Side-chain changes in a minibinder for a MerR family regulator

Target, a bacterial MerR family DNA-binding transcriptional regulator: MSTSYSISTLAEEFDVTPRTLRFYEAQGILSPRREGTRRLFSQRDRVRLRLVVRGKRLGFSLAELKNIIDMYDSEVGEAGQLQYLLQRIHEQCAALEQKRQDINETLEELHMTAARCIEGLAEKYGHRSGESSQTDVAAAMEKPLNGVKSSYSEERRNA

Starting binder, 89 residues: MSEEEIISKIIKLIAKIAELLEKEDEEGGDDDDDDDKEILDLLDDAFDLAEELKAKAEASGSDGSSIVDSFGSLLFPLFMRFARRLFRR

Predicted structure:
Amino acid sequence: MSTSYSISTLAEEFDVTPRTLRFYEAQGILSPRREGTRRLFSQRDRVRLRLVVRGKRLGFSLAELKNIIDMYDSEVGEAGQLQYLLQRIHEQCAALEQKRQDINETLEELHMTAARCIEGLAEKYGHRSGESSQTDVAAAMEKPLNGVKSSYSEERRNA
Amino acid sequence: MSEEEIISKIIKLIAKIAELLEKEDEEGGDDDDDDDKEILDLLDDAFDLAEELKAKAEASGSDGSSIVDSFGSLLFPLFMRFARRLFRR
């Protein structure tokens, strides 16, 4: 490592206390070398610190973050790590895209259900006097309608 | 920005980061510190969006913690792979 960072430089850069940095050293996350009483942190330490600061903001525990760091510092070859990362990326992208599609489908189903409810109310009260109300309901329910409560409706039919 | 828009942007950032990491590995990966800065900036952007997503989910009372955990599980490996690339030099 051609660049070294003092504890005060890192603490200032990441808005943490030197006590926090010493704690991360004790936990094995940072591995500074010593020159007398001074700790000299490497660029690898700086990158690890950035990961930990960002991960804690997302709500990950220090133990979880250390496990991730340790996995990538293990003796697993670079090809194996890339294959693992690629597999994880593909799995998470697919899951997130499916969740996005499911949300859109649910919105569409809710919109259709609201349209049927509006039609039913129009039939019950006979008069199209609620046309502005139908517009208001549609505006408030810009989501698709669905029959999510069909099991509840079926229960009422089983009399 | 809606949660759906944030999710879409994070997915695009993750794909671009992965593409840039793959491209640099093929080209020897050491020619341009500007590429390293770009990857780090994109990682920071993705983390910023993930933090925004977390905040929006908490404010709306929705269960966004699982999707934030999913993004963390992708972003941390990408960040560590970027870090390993830096230390090959």

The site lay along a mostly helical stretch of the target, from Q43 to K99. It combined hydrophobic residues, including V47, L51, L58, F60, I68 and L96, with the positive charges of R44, R50, R54 and R57. The binder met it mainly with its second and third helices. All structures and binding outcomes here were computed, and none was measured. Each step was made on, and compared with, the parent sequence, meaning the best design up to that point.

The first step combined F47W and E51L in helix 2 with L86V in helix 3. Binder F47 had rested against target R54 and L58, binder E51 had formed a salt bridge with R54 and touched R57 and L58, and binder L86 had no stable contact. Binding was modelled for the trio, which hurt it badly. No reliable complex emerged, and the parent was kept. Losing the salt bridge or crowding the site with tryptophan could have been responsible.

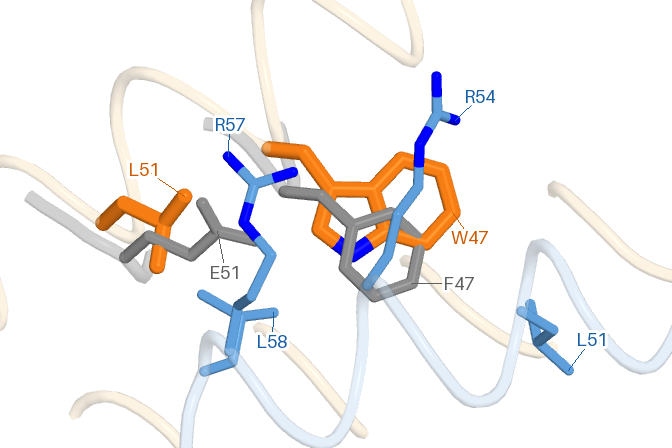
F47W and E51L near target R54, R57 and L58, with old side chains gray, new ones orange and target residues blue. Dashes in these pictures mark polar contacts in a single prediction; only those that persist from model to model count as bonds in the text.

The next step was A83F in helix 3, where alanine had touched target V47. In the computational screen, it was predicted to leave binding about the same. The ring reached target R44 and R48 as well as V47, so there seemed to be room for it, but little reward. It was not retained.

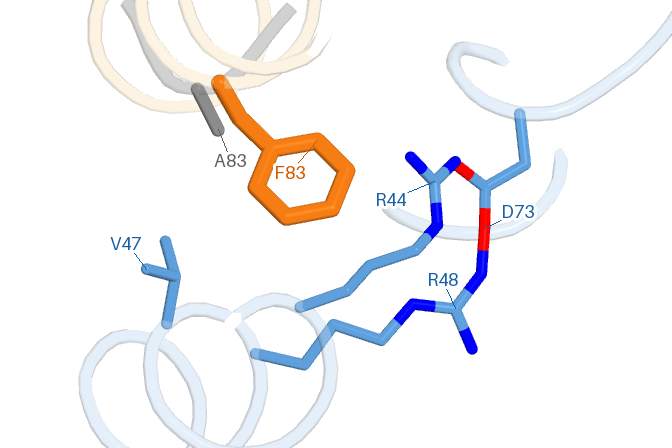
A83F beside target R44, V47 and R48.

S73L and F79L were then made together in helix 3. Binder S73 had grazed target F60 and R88, while binder F79 lay against target V47, R50 and L51. The predicted result was an improvement, and the pair entered the parent sequence. Binder L73 now packed against F60 and R88, and L79 kept the partners of the old ring, although binder F87 lost touch with V47. Better hydrophobic cover of F60 was a plausible cause, but the two mutations could not be separated.

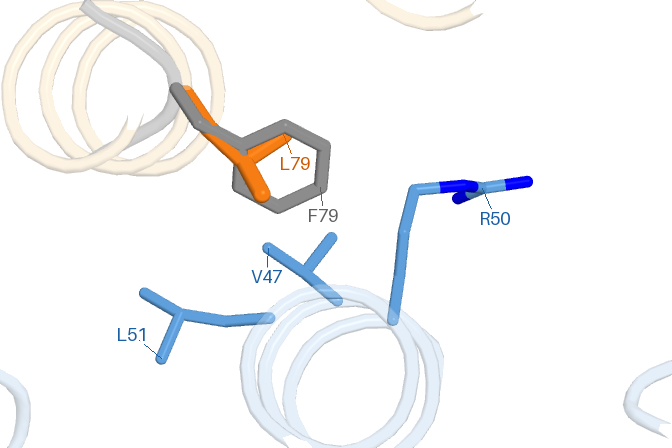
F79L near target V47, R50 and L51, with the old binder overlaid on the new pose.

L40Y replaced a helix 2 leucine that leaned on target R50. With this mutation, binding was expected to be poorer. Tyrosine kept that contact and added packing and a hydrogen bond with target R46, so the contacts did not explain the decline. The parent was kept.

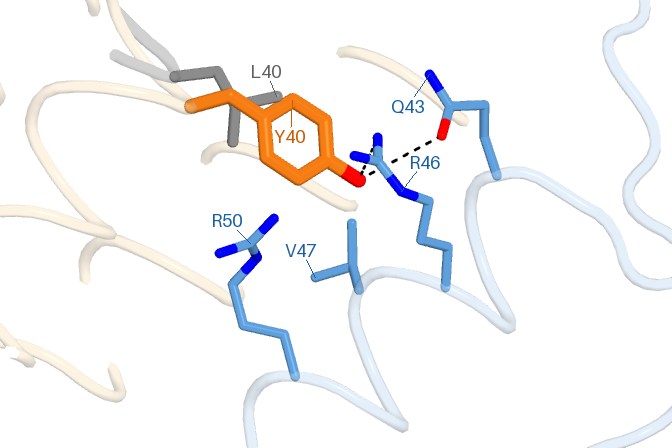
L40Y beside target R46 and R50.

A50L and E51Y altered neighbors in helix 2. Both old residues had touched target L58, and the glutamate had also met R57 and paired with R54. As a result of these mutations, much of the predicted affinity was lost. The complex could not be modelled with confidence, and the pair was dropped. As in the first step, the charge at binder position 51 had gone, though added bulk may also have interfered.

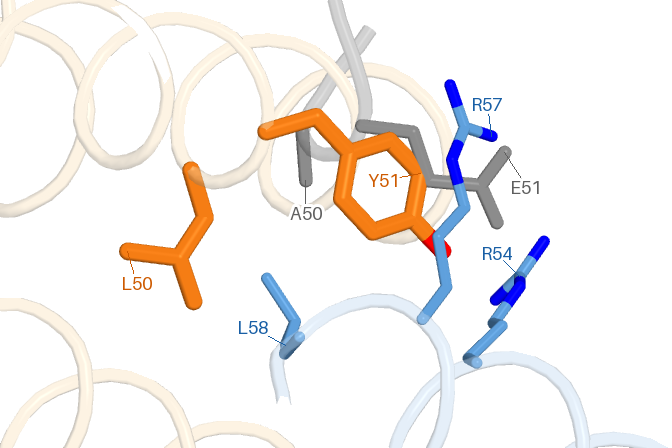
A50L and E51Y near target R54, R57 and L58.

F87D changed a phenylalanine near the end of helix 3 that lay against target Q43 and R44. Binding was modelled for this mutation, which helped it. The aspartate stayed against R44 and formed a salt bridge with it, suggesting that a negative charge suited this polar edge better than a ring. F87D joined the parent sequence.

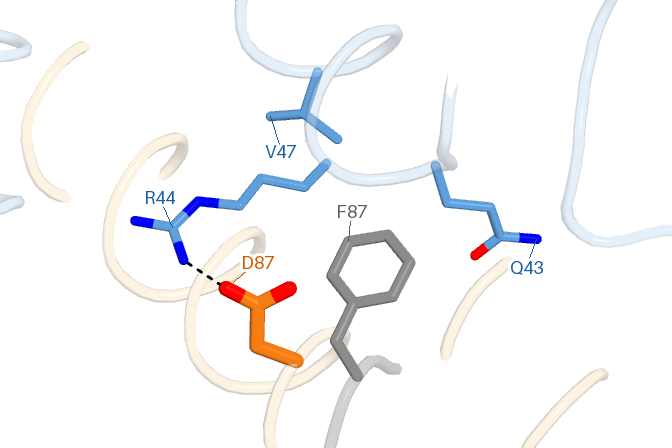
F87D beside target Q43, R44 and V47.

The following step combined L40Q in helix 2 with S66D and P77F in helix 3. Binder L40 had touched target R50, S66 had brushed target K99, and P77 had met target Y72 and Y84. The screen predicted essentially unchanged binding. Binder F77 packed against target Y72, L82 and L85, but Q40 only skimmed R46 and R50, D66 found no lasting partner, and binder R84 left target Q81. Gains and losses may have cancelled, and none of the mutations was kept.

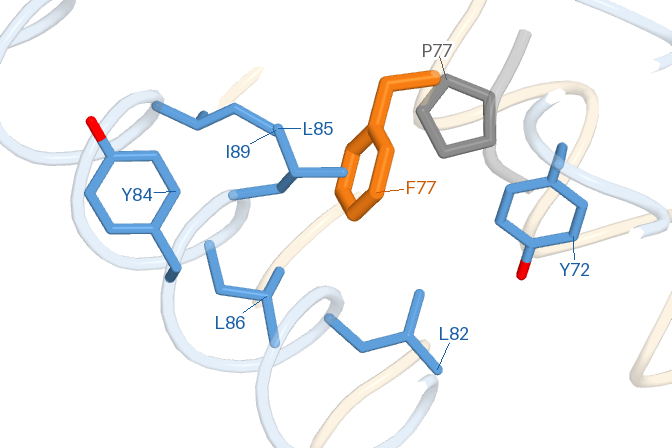
P77F near target Y72, L82, Y84 and L85.

D63N removed a charge from a binder loop residue with no stable target contact. In summary, the predicted change was neutral. Asparagine also found no partner, as might be expected away from the interface. Binder R84 again slipped off target Q81 without evident cost, and the parent stood.

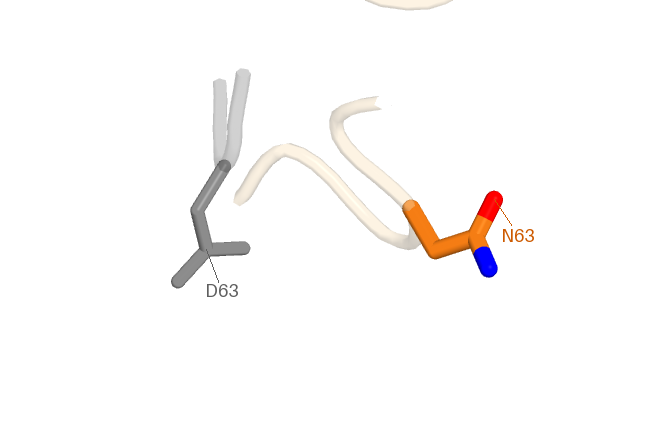
D63N, with the old binder overlaid on the new pose and no target residue close enough to draw.

R81M and L86G came next, both in helix 3. Binder R81 had formed a salt bridge with target E78, and L86 had lightly touched target Q43 and V47. With both mutations, binding was expected to be comparable. Methionine packed against target L82 and glycine made no lasting contact, while binder D44 gained a backbone hydrogen bond with target R54 and binder I67 met target L96. These contacts may have offset the lost bridge. The pair was not adopted.

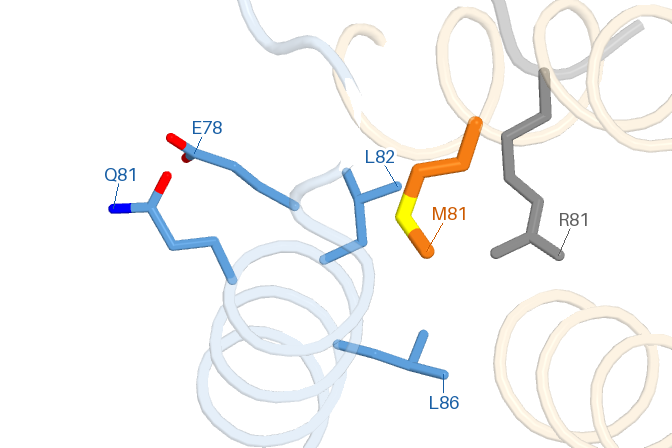
R81M near target E78, Q81 and L82.

E51A was then tried alone. In this parent, the helix 2 glutamate formed salt bridges with target R54 and R57 and packed against R57 and L58. As a result of the mutation, predicted affinity fell sharply. Alanine scarcely reached R57 and L58, and a new bridge from binder D48 to R57 did not make up the loss. Leucine and tyrosine had also fared badly here, alongside other mutations, so the position appeared to need its negative charge. E51 stayed.

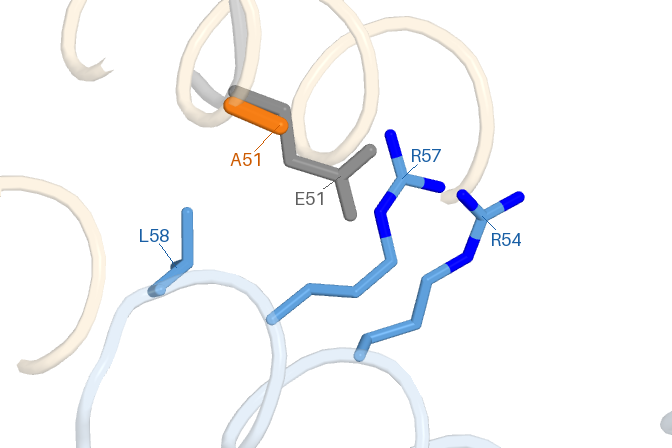
E51A facing target R54, R57 and L58.

D44N in helix 2 was paired with F76E in helix 3. Binder D44 had formed salt bridges with target R50 and R54, and binder F76 had filled a pocket lined by target L51, G55, F60, L65 and I68. Binding was modelled for the pair, which hurt it severely. No dependable pose was found, and both were discarded. Either could have done the damage, since one neutralized a partner of two arginines and the other put a charge where hydrophobic residues would surround it.

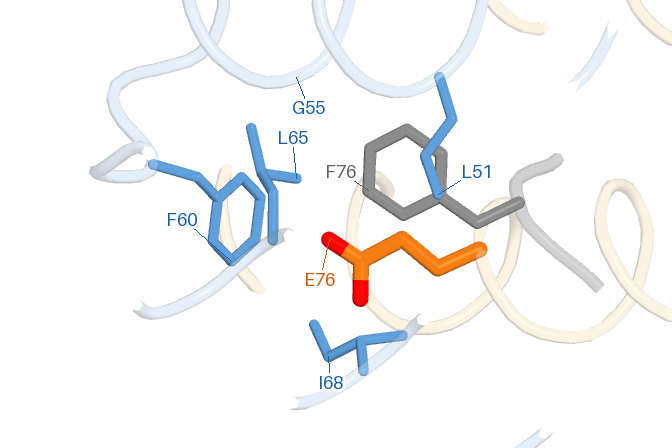
F76E among target L51, G55, F60, L65 and I68.

R84Y replaced a helix 3 arginine that rested on target Q81. The screen predicted little change in binding. Tyrosine touched Q81 and also target E78, suggesting that the position accepted a ring without gaining much from it. The parent was kept.

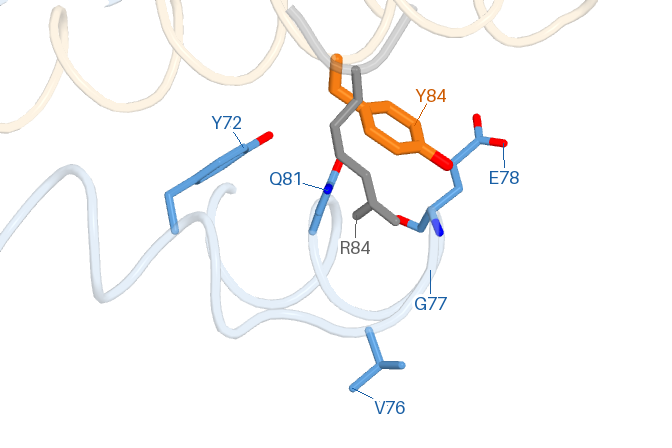
R84Y near target Y72, E78 and Q81.

A83G removed the helix 3 methyl group that touched target V47. The predicted result was an improvement, and the mutation was carried forward. Glycine hardly contacted V47, so the contacts offered no explanation. Glycine usually destabilizes helices, and simple crowding seemed unlikely because phenylalanine had been tolerated here.

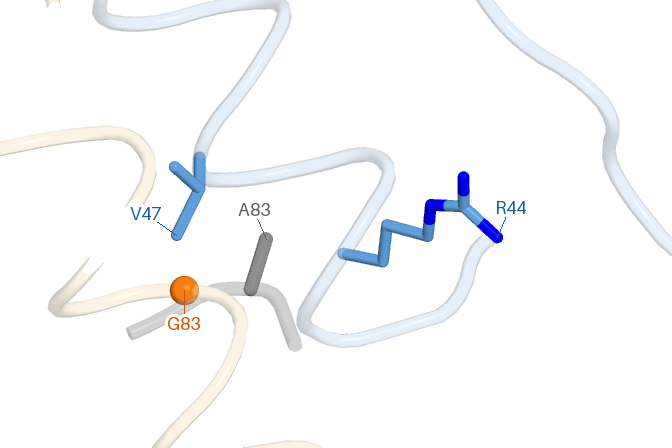
A83G beside target R44 and V47.

L79V and M80D changed adjacent helix 3 residues. Binder L79 had packed against target V47, R50 and L51, and binder M80 against target L51, I69 and Y72. With these mutations, binding was expected to be much poorer. Valine kept only V47. Aspartate still touched Y72 and formed salt bridges with target R44 and R48, but binder R84 now lay near the like charge of R44. Both positions had let go of L51, and the new bridges probably could not repay the lost hydrophobic packing. The pair was dropped.

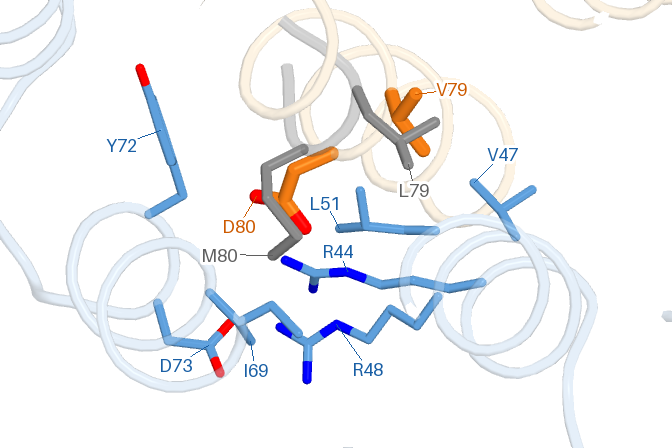
L79V and M80D near target R44, V47, R48, L51, I69 and Y72.

L73A shortened the helix 3 leucine that covered target F60. As a result, some predicted affinity was lost. Alanine made only glancing contact with target F60, R88 and Q92, much as serine had with the first two. This supported a role for a larger hydrophobic side chain here, and L73 stayed.

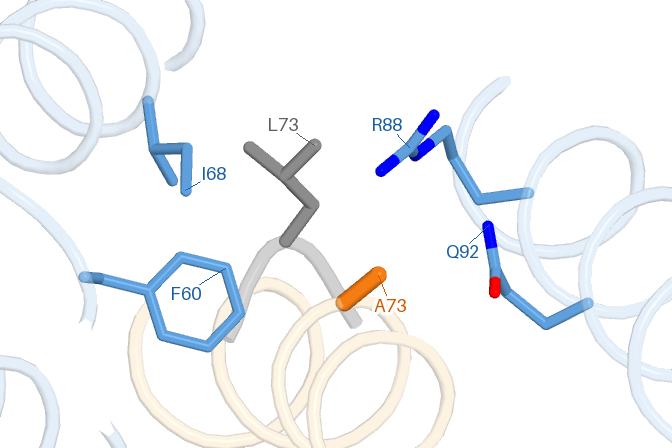
L73A near target F60, I68, R88 and Q92.

P77A, M80L and R84W were combined in helix 3. Binder P77 had touched target Y72, M80 had packed against target L51, I69 and Y72, and R84 had hydrogen-bonded to target Q81 and the Y72 backbone. Binding was modelled for the trio, which helped it, and this became the parent sequence. Binder A77 met target Y84, L80 kept the partners of methionine, and W84 lay against Q81. Binder I67 and F71 gained contacts with target A95 and Q92, respectively, while binder V68 left target L58. Replacing proline may have regularized the helix, but no single mutation could be credited.

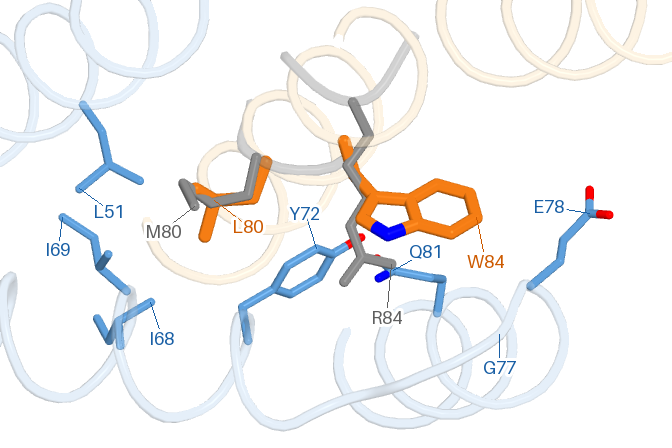
M80L and R84W near target L51, I69, Y72 and Q81.

F76R replaced the helix 3 ring held among target L51, G55, F60, L65 and I68. The screen predicted much weaker binding. Arginine kept only F60 and I68, and the binder shifted, gaining a few contacts but losing those from helix 1 to target L96 and K99. Together with the earlier step containing F76E, this suggested that the pocket disfavored charge of either sign. F76 stayed.

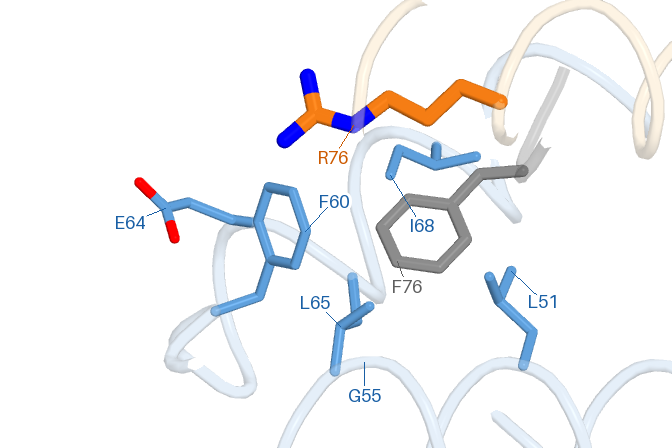
F76R among target L51, G55, F60, L65 and I68.

K37E in helix 2 was combined with D87M in helix 3. Binder K37 had no stable contact, and binder D87 lay against target R44. The predicted result was a large setback, and the pair was discarded. Binder E37 formed a salt bridge with target R46, and M87 touched target R44 and Y72. However, the pose moved, separating binder E3, I7 and F47 from target K99, L96 and L58, respectively. The new contacts may have drawn the binder out of place, though neither mutation was tested alone.

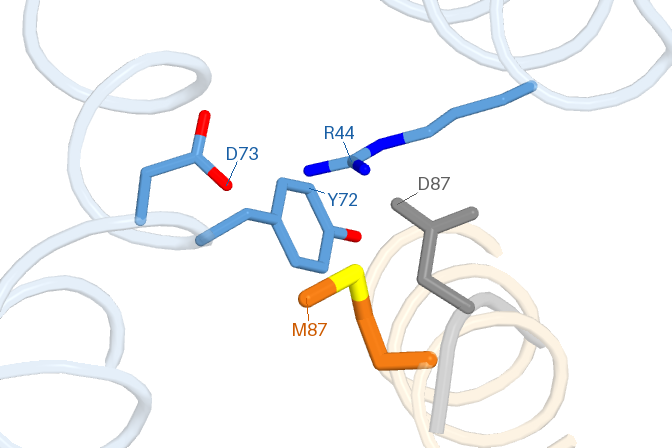
D87M near target R44, Y72 and D73.

The best design carried S73L, P77A, F79L, M80L, A83G, R84W and F87D, all in helix 3. It was predicted to bind far better than the starting design, with a confidently modelled interface.

Final binder: MSEEEIISKIIKLIAKIAELLEKEDEEGGDDDDDDDKEILDLLDDAFDLAEELKAKAEASGSDGSSIVDSFGLLLFALLLRFGWRLDRR

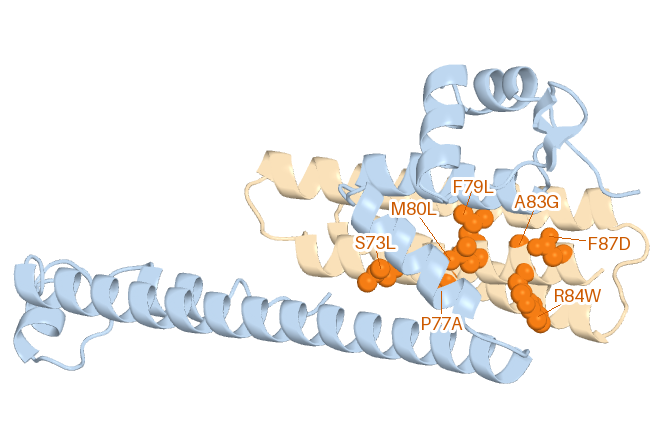
The final complex, with the target pale blue, the binder pale orange and side chains that differ from the start shown as orange spheres.

The predictions favored a binder with a hydrophobic third helix beside an acidic second helix. On helix 3, they favored phenylalanine at 76 in the target's L51, G55, F60, L65 and I68 pocket, and leucine at 73 against target F60. Leucines at binder positions 79 and 80 maintained packing on target V47, L51, I69 and Y72. On helix 2, the clearest preference was for glutamate at 51, facing target R54 and R57, with binder D44 and D48 adding salt bridges and F47 covering target L58. Aspartate was favored at binder position 87, beside target R44, and glycine at 83 for reasons that remained unclear. Binder positions 63, 81, 84 and 86 appeared more tolerant.

The changes to avoid, according to the predictions, were removing the charge of E51, placing a charge at 76, shrinking L73, putting tyrosine at 40, and trading the packing at 79 and 80 for shorter or charged side chains. Extra salt bridges and hydrogen bonds at the edges did not compensate when the central contacts or the pose were disturbed.